Q: HU, a DNA-binding protein from Hyphomicrobiaceae, offers a site where oily side chains lie among lysines and arginines. How can a minibinder cover the grease while accommodating the charges?

Target: MSKKDLIDAVAKEAELTKDKATVAVDAVLGHIRSAMKDGNEVRIPDFGTFKVAKRKAREGRNPATGATINIPASRVPKFSPSKGLKDALN

Starting binder: MSDDDDEERRRIERILRLGEVLTEQVGREALENGIISEEELEAFRANADAAYRRVREKLRRAESQ

Computed backbone of the complex, before any changes:
């Protein structure tokens, strides 16, 4: 499944040219990517939320050896479906 | 059961498929742009897969009732 497949589906569903569908898809993806980079959420009502959780650098242990290891800071992107999406089908 | 209920279900399933594609593309572009690592992308995919699976399970239960 690729970005081209997404663009083709949008063009078909919205009755847009491929050029217009490309602009729309790129705008959505760019907006979400920018929000993830800044640590912000993108809430889409009745669908879900894209966000990035931050994890601090910390020390851990290798459970096999017991040795102390350094665990670097990281970002954890998440998608959470809305309750509206889950409940709209009842 | 009516044909309208079947059409609504097919519409919702199409929205879910498009949402899965969008979600995967978000993760892939974050990797390509250096926003996340490959390990973080794998965690994101696991999270997204579980989230969409829960929605599809709710769809299955609603259909059975």
């Amino acid at each position: 499944m690729s970005k081209k497949d997404l663009i083709d589906a949008v063009a078909k569903e919205a009755e847009l040219t491929k050029d217009k569908a490309t602009v729309a898809v790129d705008a959505v993806l760019g907006h979400i990517r920018s929000a993830m980079k800044d640590g912000n959420e993108v809430r889409i009502p009745d669908f879900g939320t894209f966000k990035v959780a931050k994890r601090k650098a910390r020390e851990g242990r290798n459970p096999a050896t017991g040795a102390t290891i350094n665990i670097p800071a990281s970002r954890v992107p998440k998608f959470s479906p809305s309750k509206g999406l889950k409940d709209a089908l009842n | 059961m009516s044909d309208d209920d079947d059409e609504e279900r097919r519409r919702i399933e199409r929205i879910l498929r498009l949402g899965e594609v969008l979600t995967e593309q978000v993760g892939r572009e974050a990797l390509e742009n250096g926003i996340i690592s490959e390990e973080e992308l794998e965690a994101f995919r696991a999270n997204a897969d579980a989230a969409y699976r829960r929605v599809r399970e709710k769809l299955r239960r609603a259909e059975s009732q």

A: Each round tests mutations on the incumbent, the best design so far. All structures and outcomes are computed by a model, not measured. At the start, the binder cannot be placed reliably on the target.

Q: Does Y52S make the binder stick better?

A: No, predicted binding worsens. Neither version docks convincingly, so contacts cannot explain this change in the second helix.

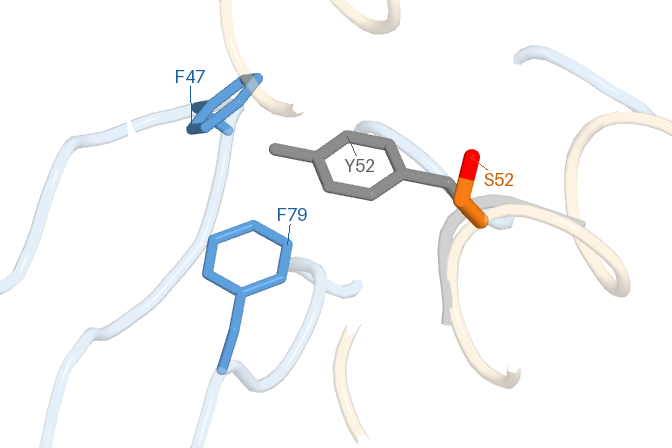
Y52S near target F47 and F79, with the old side chain gray, the new one orange and target residues blue. In every panel, a dashed line is a polar contact in that particular model; a bond that most other predictions lack is treated as absent in the text.

Q: True or false: Y52L boosts affinity.

A: True, predicted affinity rises, and L52 is kept. The binder now settles into place, with leucine against target F79. That ring seems to suit a medium-sized hydrophobic partner better than tiny serine or bulky tyrosine.

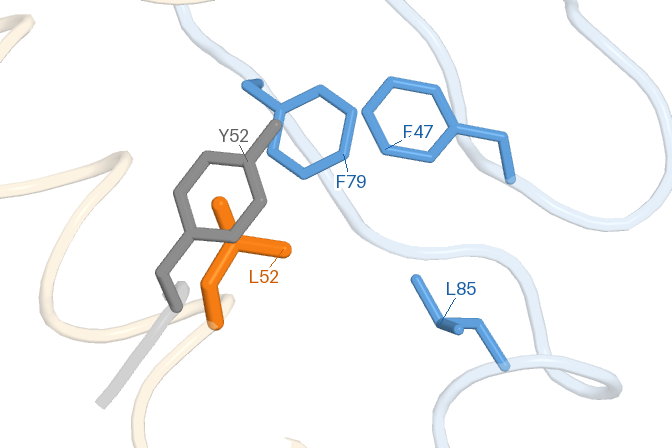
Y52L with target F47, F79 and L85.

Q: Is N33G+I35Q+A62V a gain-of-affinity change?

A: No, predicted affinity falls sharply, and the placement becomes uncertain. In the incumbent, N33 ends the first helix against target R33, loop residue I35 lies against target R33 and K37, and A62 grazes target L89. Losing packing along those basic side chains may hurt, but no mutation is isolated.

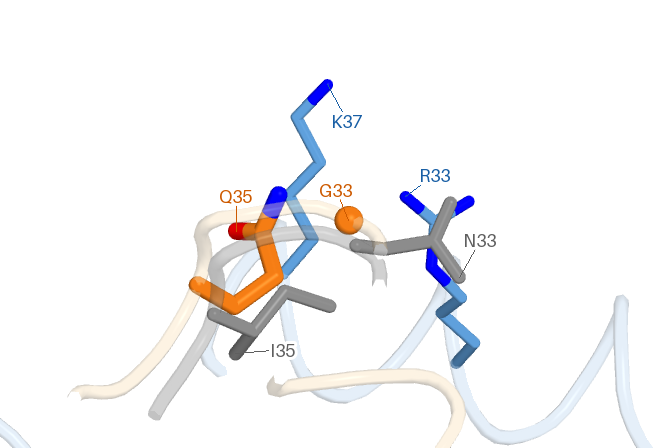
I35Q and N33G with target R33 and K37.

Q: Evaluate E8D+E40A: better, worse or equivalent?

A: Much worse in the model, with no dependable docking. Beforehand, E8 in the first helix only brushes target A88 and L89, and E40 in the second brushes target S74 and R75. Removing an acid near arginine could matter, though such faint contacts explain little.

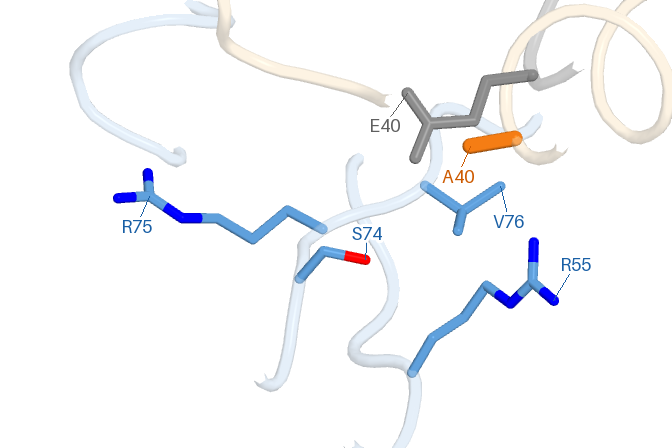
E40A with target R55, S74, R75 and V76.

Q: What is the expected affinity change for V55I?

A: None to speak of, so valine stays. From the second helix it touches target L85; isoleucine also reaches target P81 and K86, without evident benefit.

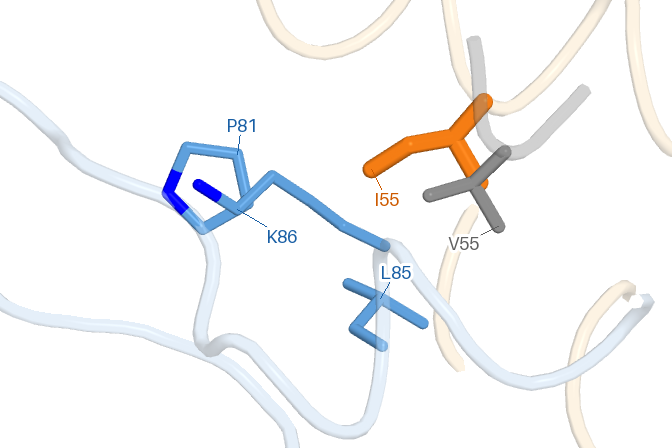
V55I with target P81, L85 and K86.

Q: Does V21W tighten binding?

A: No, predicted binding is far worse. V21, in the first helix, nestles against target M1 and L6, whereas the tryptophan variant has no clear placement. Its double ring is probably too large there.

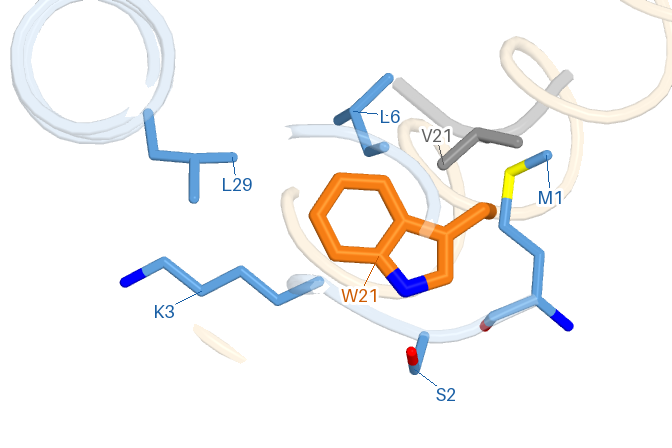
V21W with target M1, S2, K3, L6 and L29.

Q: True or false: E29Q+L52F raises affinity.

A: False; predicted affinity drops, and the docking becomes doubtful. First-helix E29 lies against target L29 and forms a salt bridge with target R33, which neutral glutamine cannot do. Phenylalanine may also fit poorly where L52 meets target F79. Either could be responsible.

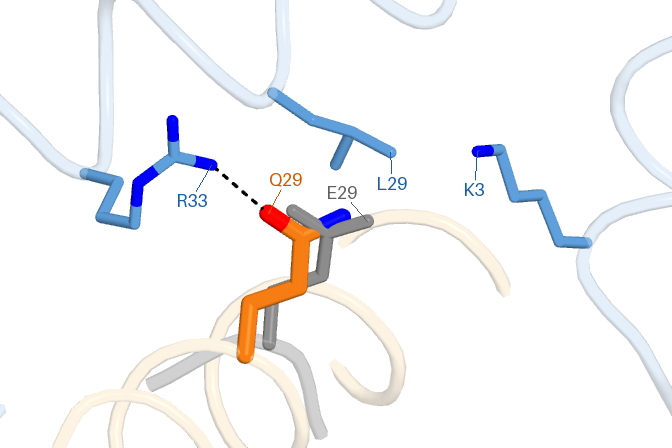
E29Q with target K3, L29 and R33.

Q: Is V21L+N33H+I35V a gain?

A: Yes, a large predicted gain, and all three carry forward. L21 keeps target M1 and L6 and adds D5, while H33 stays against target R33. V35 retains target R33 and K37, adds M36, and hydrogen-bonds through its backbone to target R75.

Elsewhere, L18 meets target A9, Q25 hydrogen-bonds to the backbone of target K3, and E40 forms a salt bridge with target R75. The binder seems better seated overall, though the credit cannot be divided.

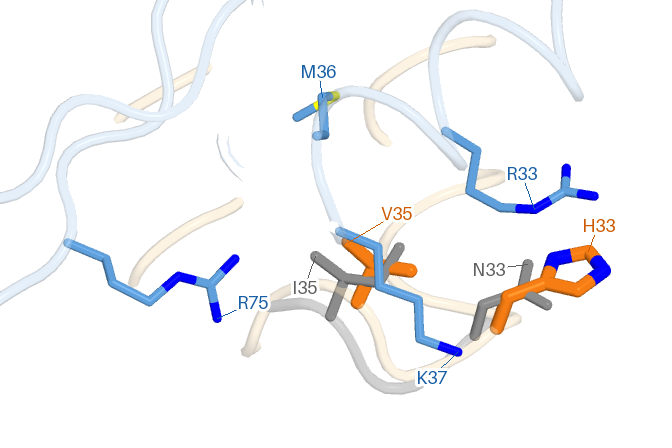
I35V and N33H with target R33, M36, K37 and R75.

Q: How does R17Q compare?

A: Equivalent in the model, so R17 stays. Neither side chain holds a consistent target contact from this first-helix position. Q25 loses its hydrogen bond to target K3, apparently at little cost.

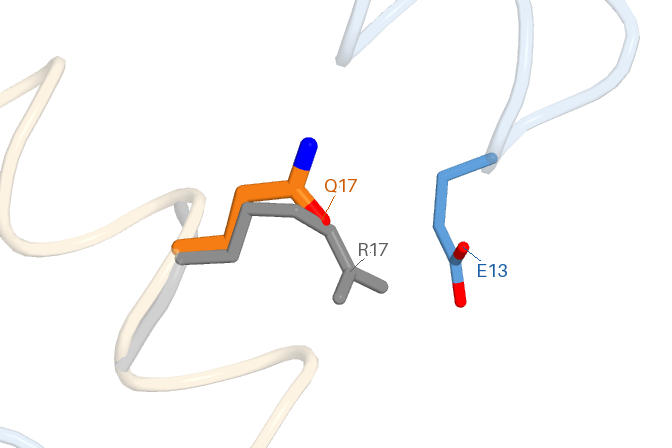
R17Q with target E13.

Q: What change is expected from I12T+G19S+V35I?

A: A decrease in predicted affinity. In the first helix, T12 keeps isoleucine's contacts with target A88 and L89, and S19 presses on target F47, which glycine only skims. L22 also reaches that ring. However, I35 loses the backbone bond to target R75, and E40 loses its bridge there. A displaced loop could be the cause, as could polar groups on oily surfaces.

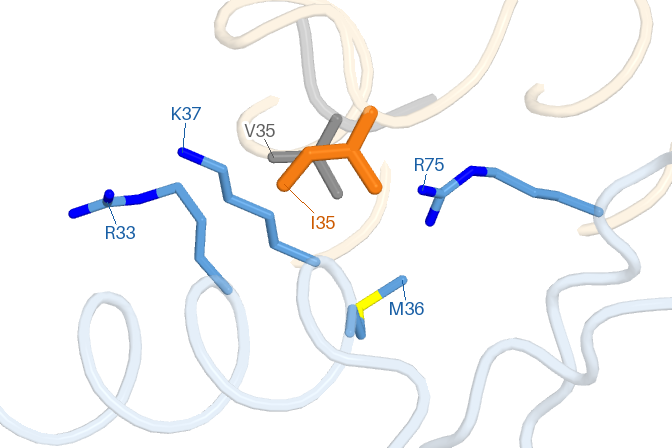
V35I with target R33, M36, K37 and R75.

Q: Does A43G+V55I improve the grip?

A: Yes, predicted binding improves, and both join the incumbent. I55 again extends from target L85 to P81 and K86, and L22 gains target F47. Position 43, in the second helix, has no lasting target contact either way. V55I alone was neutral on an earlier incumbent, so the gain may come from glycine, the pairing or the changed background.

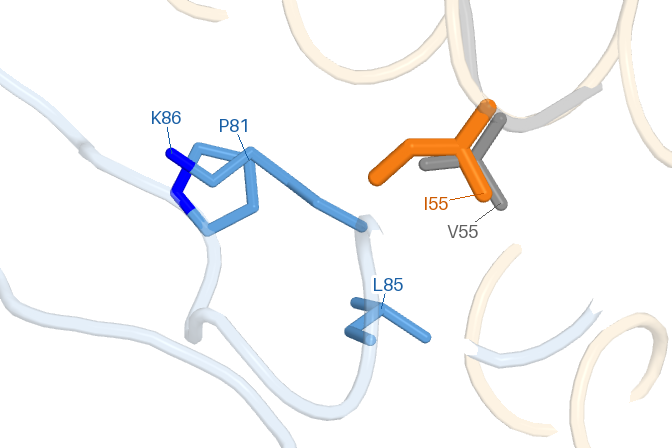
V55I with target P81, L85 and K86.

Q: True or false: V35Y increases affinity.

A: False; predicted affinity falls steeply. Tyrosine still touches target R33 and K37 but gives up target M36 and the backbone bond to R75, while L22 loses target F47. The ring probably keeps the loop from sitting close.

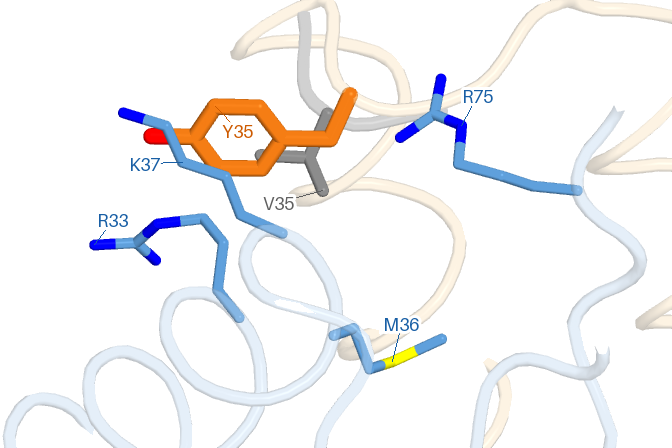
V35Y with target R33, M36, K37 and R75.

Q: Is E29D a gain-of-affinity substitution?

A: Yes, predicted affinity improves, and D29 is adopted. Glutamate bridges to target K3 and R33. Aspartate gives up K3 but keeps the R33 bridge and target L29 contact, and now also rests against that arginine. E20 gains target M1, and K58 gains target L89. The shorter acid may allow a closer approach.

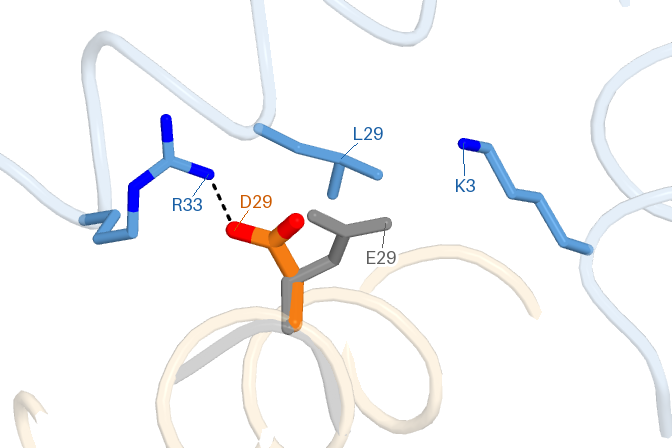
E29D with target K3, L29 and R33.

Q: Is T23N+N47Q better, worse or equivalent?

A: Equivalent by prediction, so neither is kept. First-helix position 23 still touches target F50 and F79. Second-helix position 47 still lies against target K78 and hydrogen-bonds to the backbone of F79, as either amide can. V26 gains target M36, while the new E20 and K58 contacts vanish, along with a bridge that R17 now makes to target E13 in the incumbent.

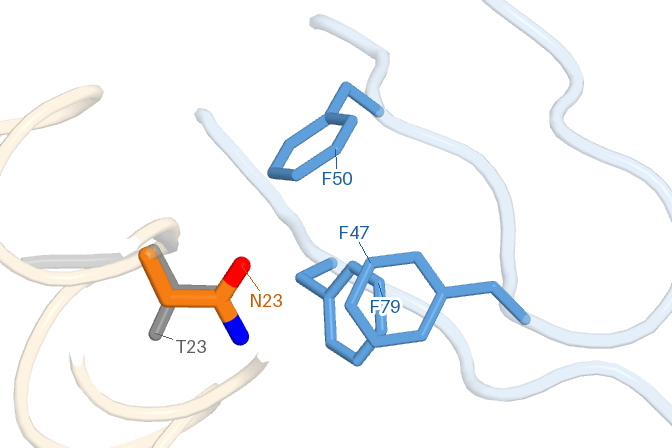
T23N with target F47, F50 and F79.

Q: What is expected of T23N alone?

A: Little predicted change, and T23 stays. Both small polar residues contact target F50 and F79. Target L89 gains E8 but loses I12 and K58, and E20 leaves target M1, suggesting these outlying contacts are flexible.

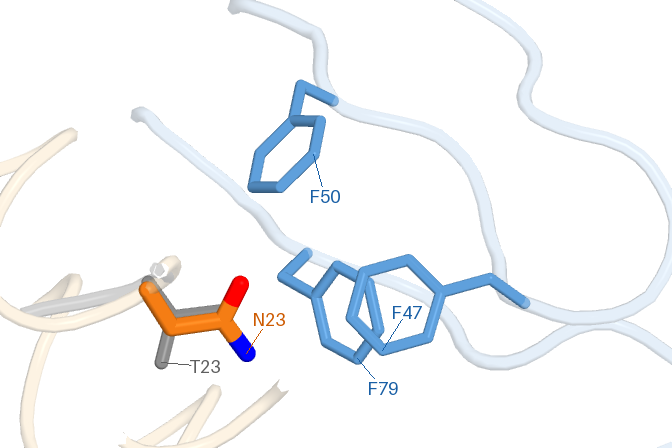
T23N with target F47, F50 and F79.

Q: Does A30L+N47Q bind more tightly?

A: No, predicted binding weakens. First-helix A30 scarcely reaches target R33 and M36; leucine leans on both, but V35 loses target M36, and R17 loses its bridge to target E13. Q47 preserves asparagine's contacts and was tolerated alongside T23N, so crowding by leucine is the likelier cause, though unproven.

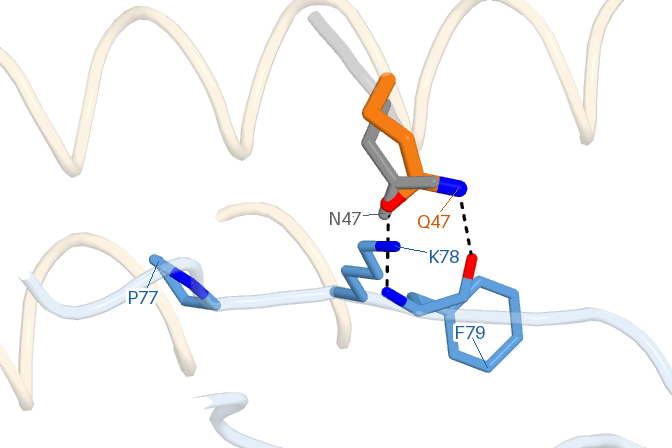
N47Q with target P77, K78 and F79.

Q: True or false: V26I+F44L lifts affinity.

A: False; predicted affinity declines. First-helix I26 adds target L29 to valine's I32 and F50. Second-helix F44 spans target F50, P77, K78 and F79, but leucine reaches neither phenylalanine, and L22 loses target F47 and F50. A loosened aromatic cluster is plausible, although V26I may contribute.

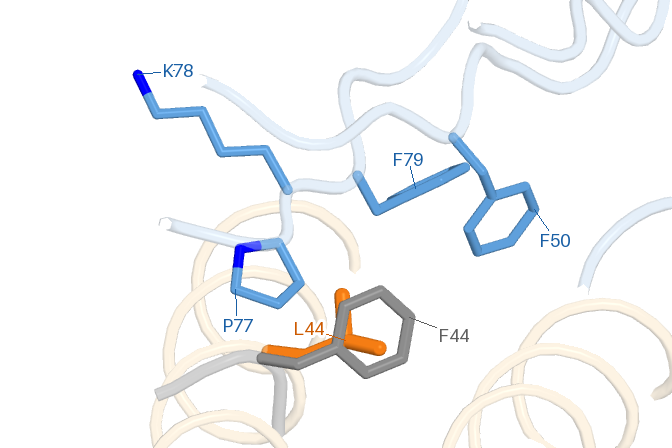
F44L with target F50, P77, K78 and F79.

Q: Which design comes out best?

A: The one carrying V21L+E29D+N33H+I35V+A43G+Y52L+V55I. It docks confidently and is predicted to bind far better than the start.

Final binder: MSDDDDEERRRIERILRLGELLTEQVGRDALEHGVISEEELEGFRANADAALRRIREKLRRAESQ

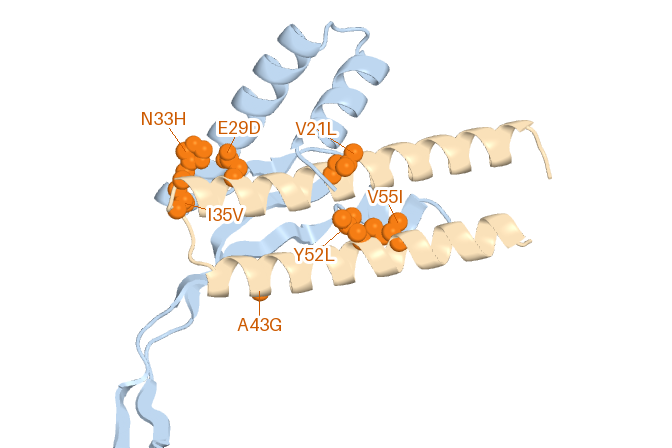
The final complex, with the target pale blue, the binder pale orange and side chains that differ from the start as orange spheres.

Q: What does this target want from a binder?

A: The predictions favor well-sized hydrophobic side chains over its oily surface. Binder L22, V26, F44 and L52 cover the patch of target F47, F50 and F79, where position 23 accepts threonine or asparagine. L21 meets target M1 and L6, while I12, I15, I55 and L59 line the stretch from target L85 to L89.

Around the edge, they favor a short acid at 29 and H33 facing target R33, a compact V35 whose backbone reaches target R75, an acid at 40 for that same arginine, and an amide at 47 for the backbone of target F79.

They disfavor tryptophan at 21, tyrosine at 35, and serine or tyrosine at 52. Less certainly, since these came in combinations, they argue against enlarging A30, shrinking F44 or neutralizing the acids at 29 and 40.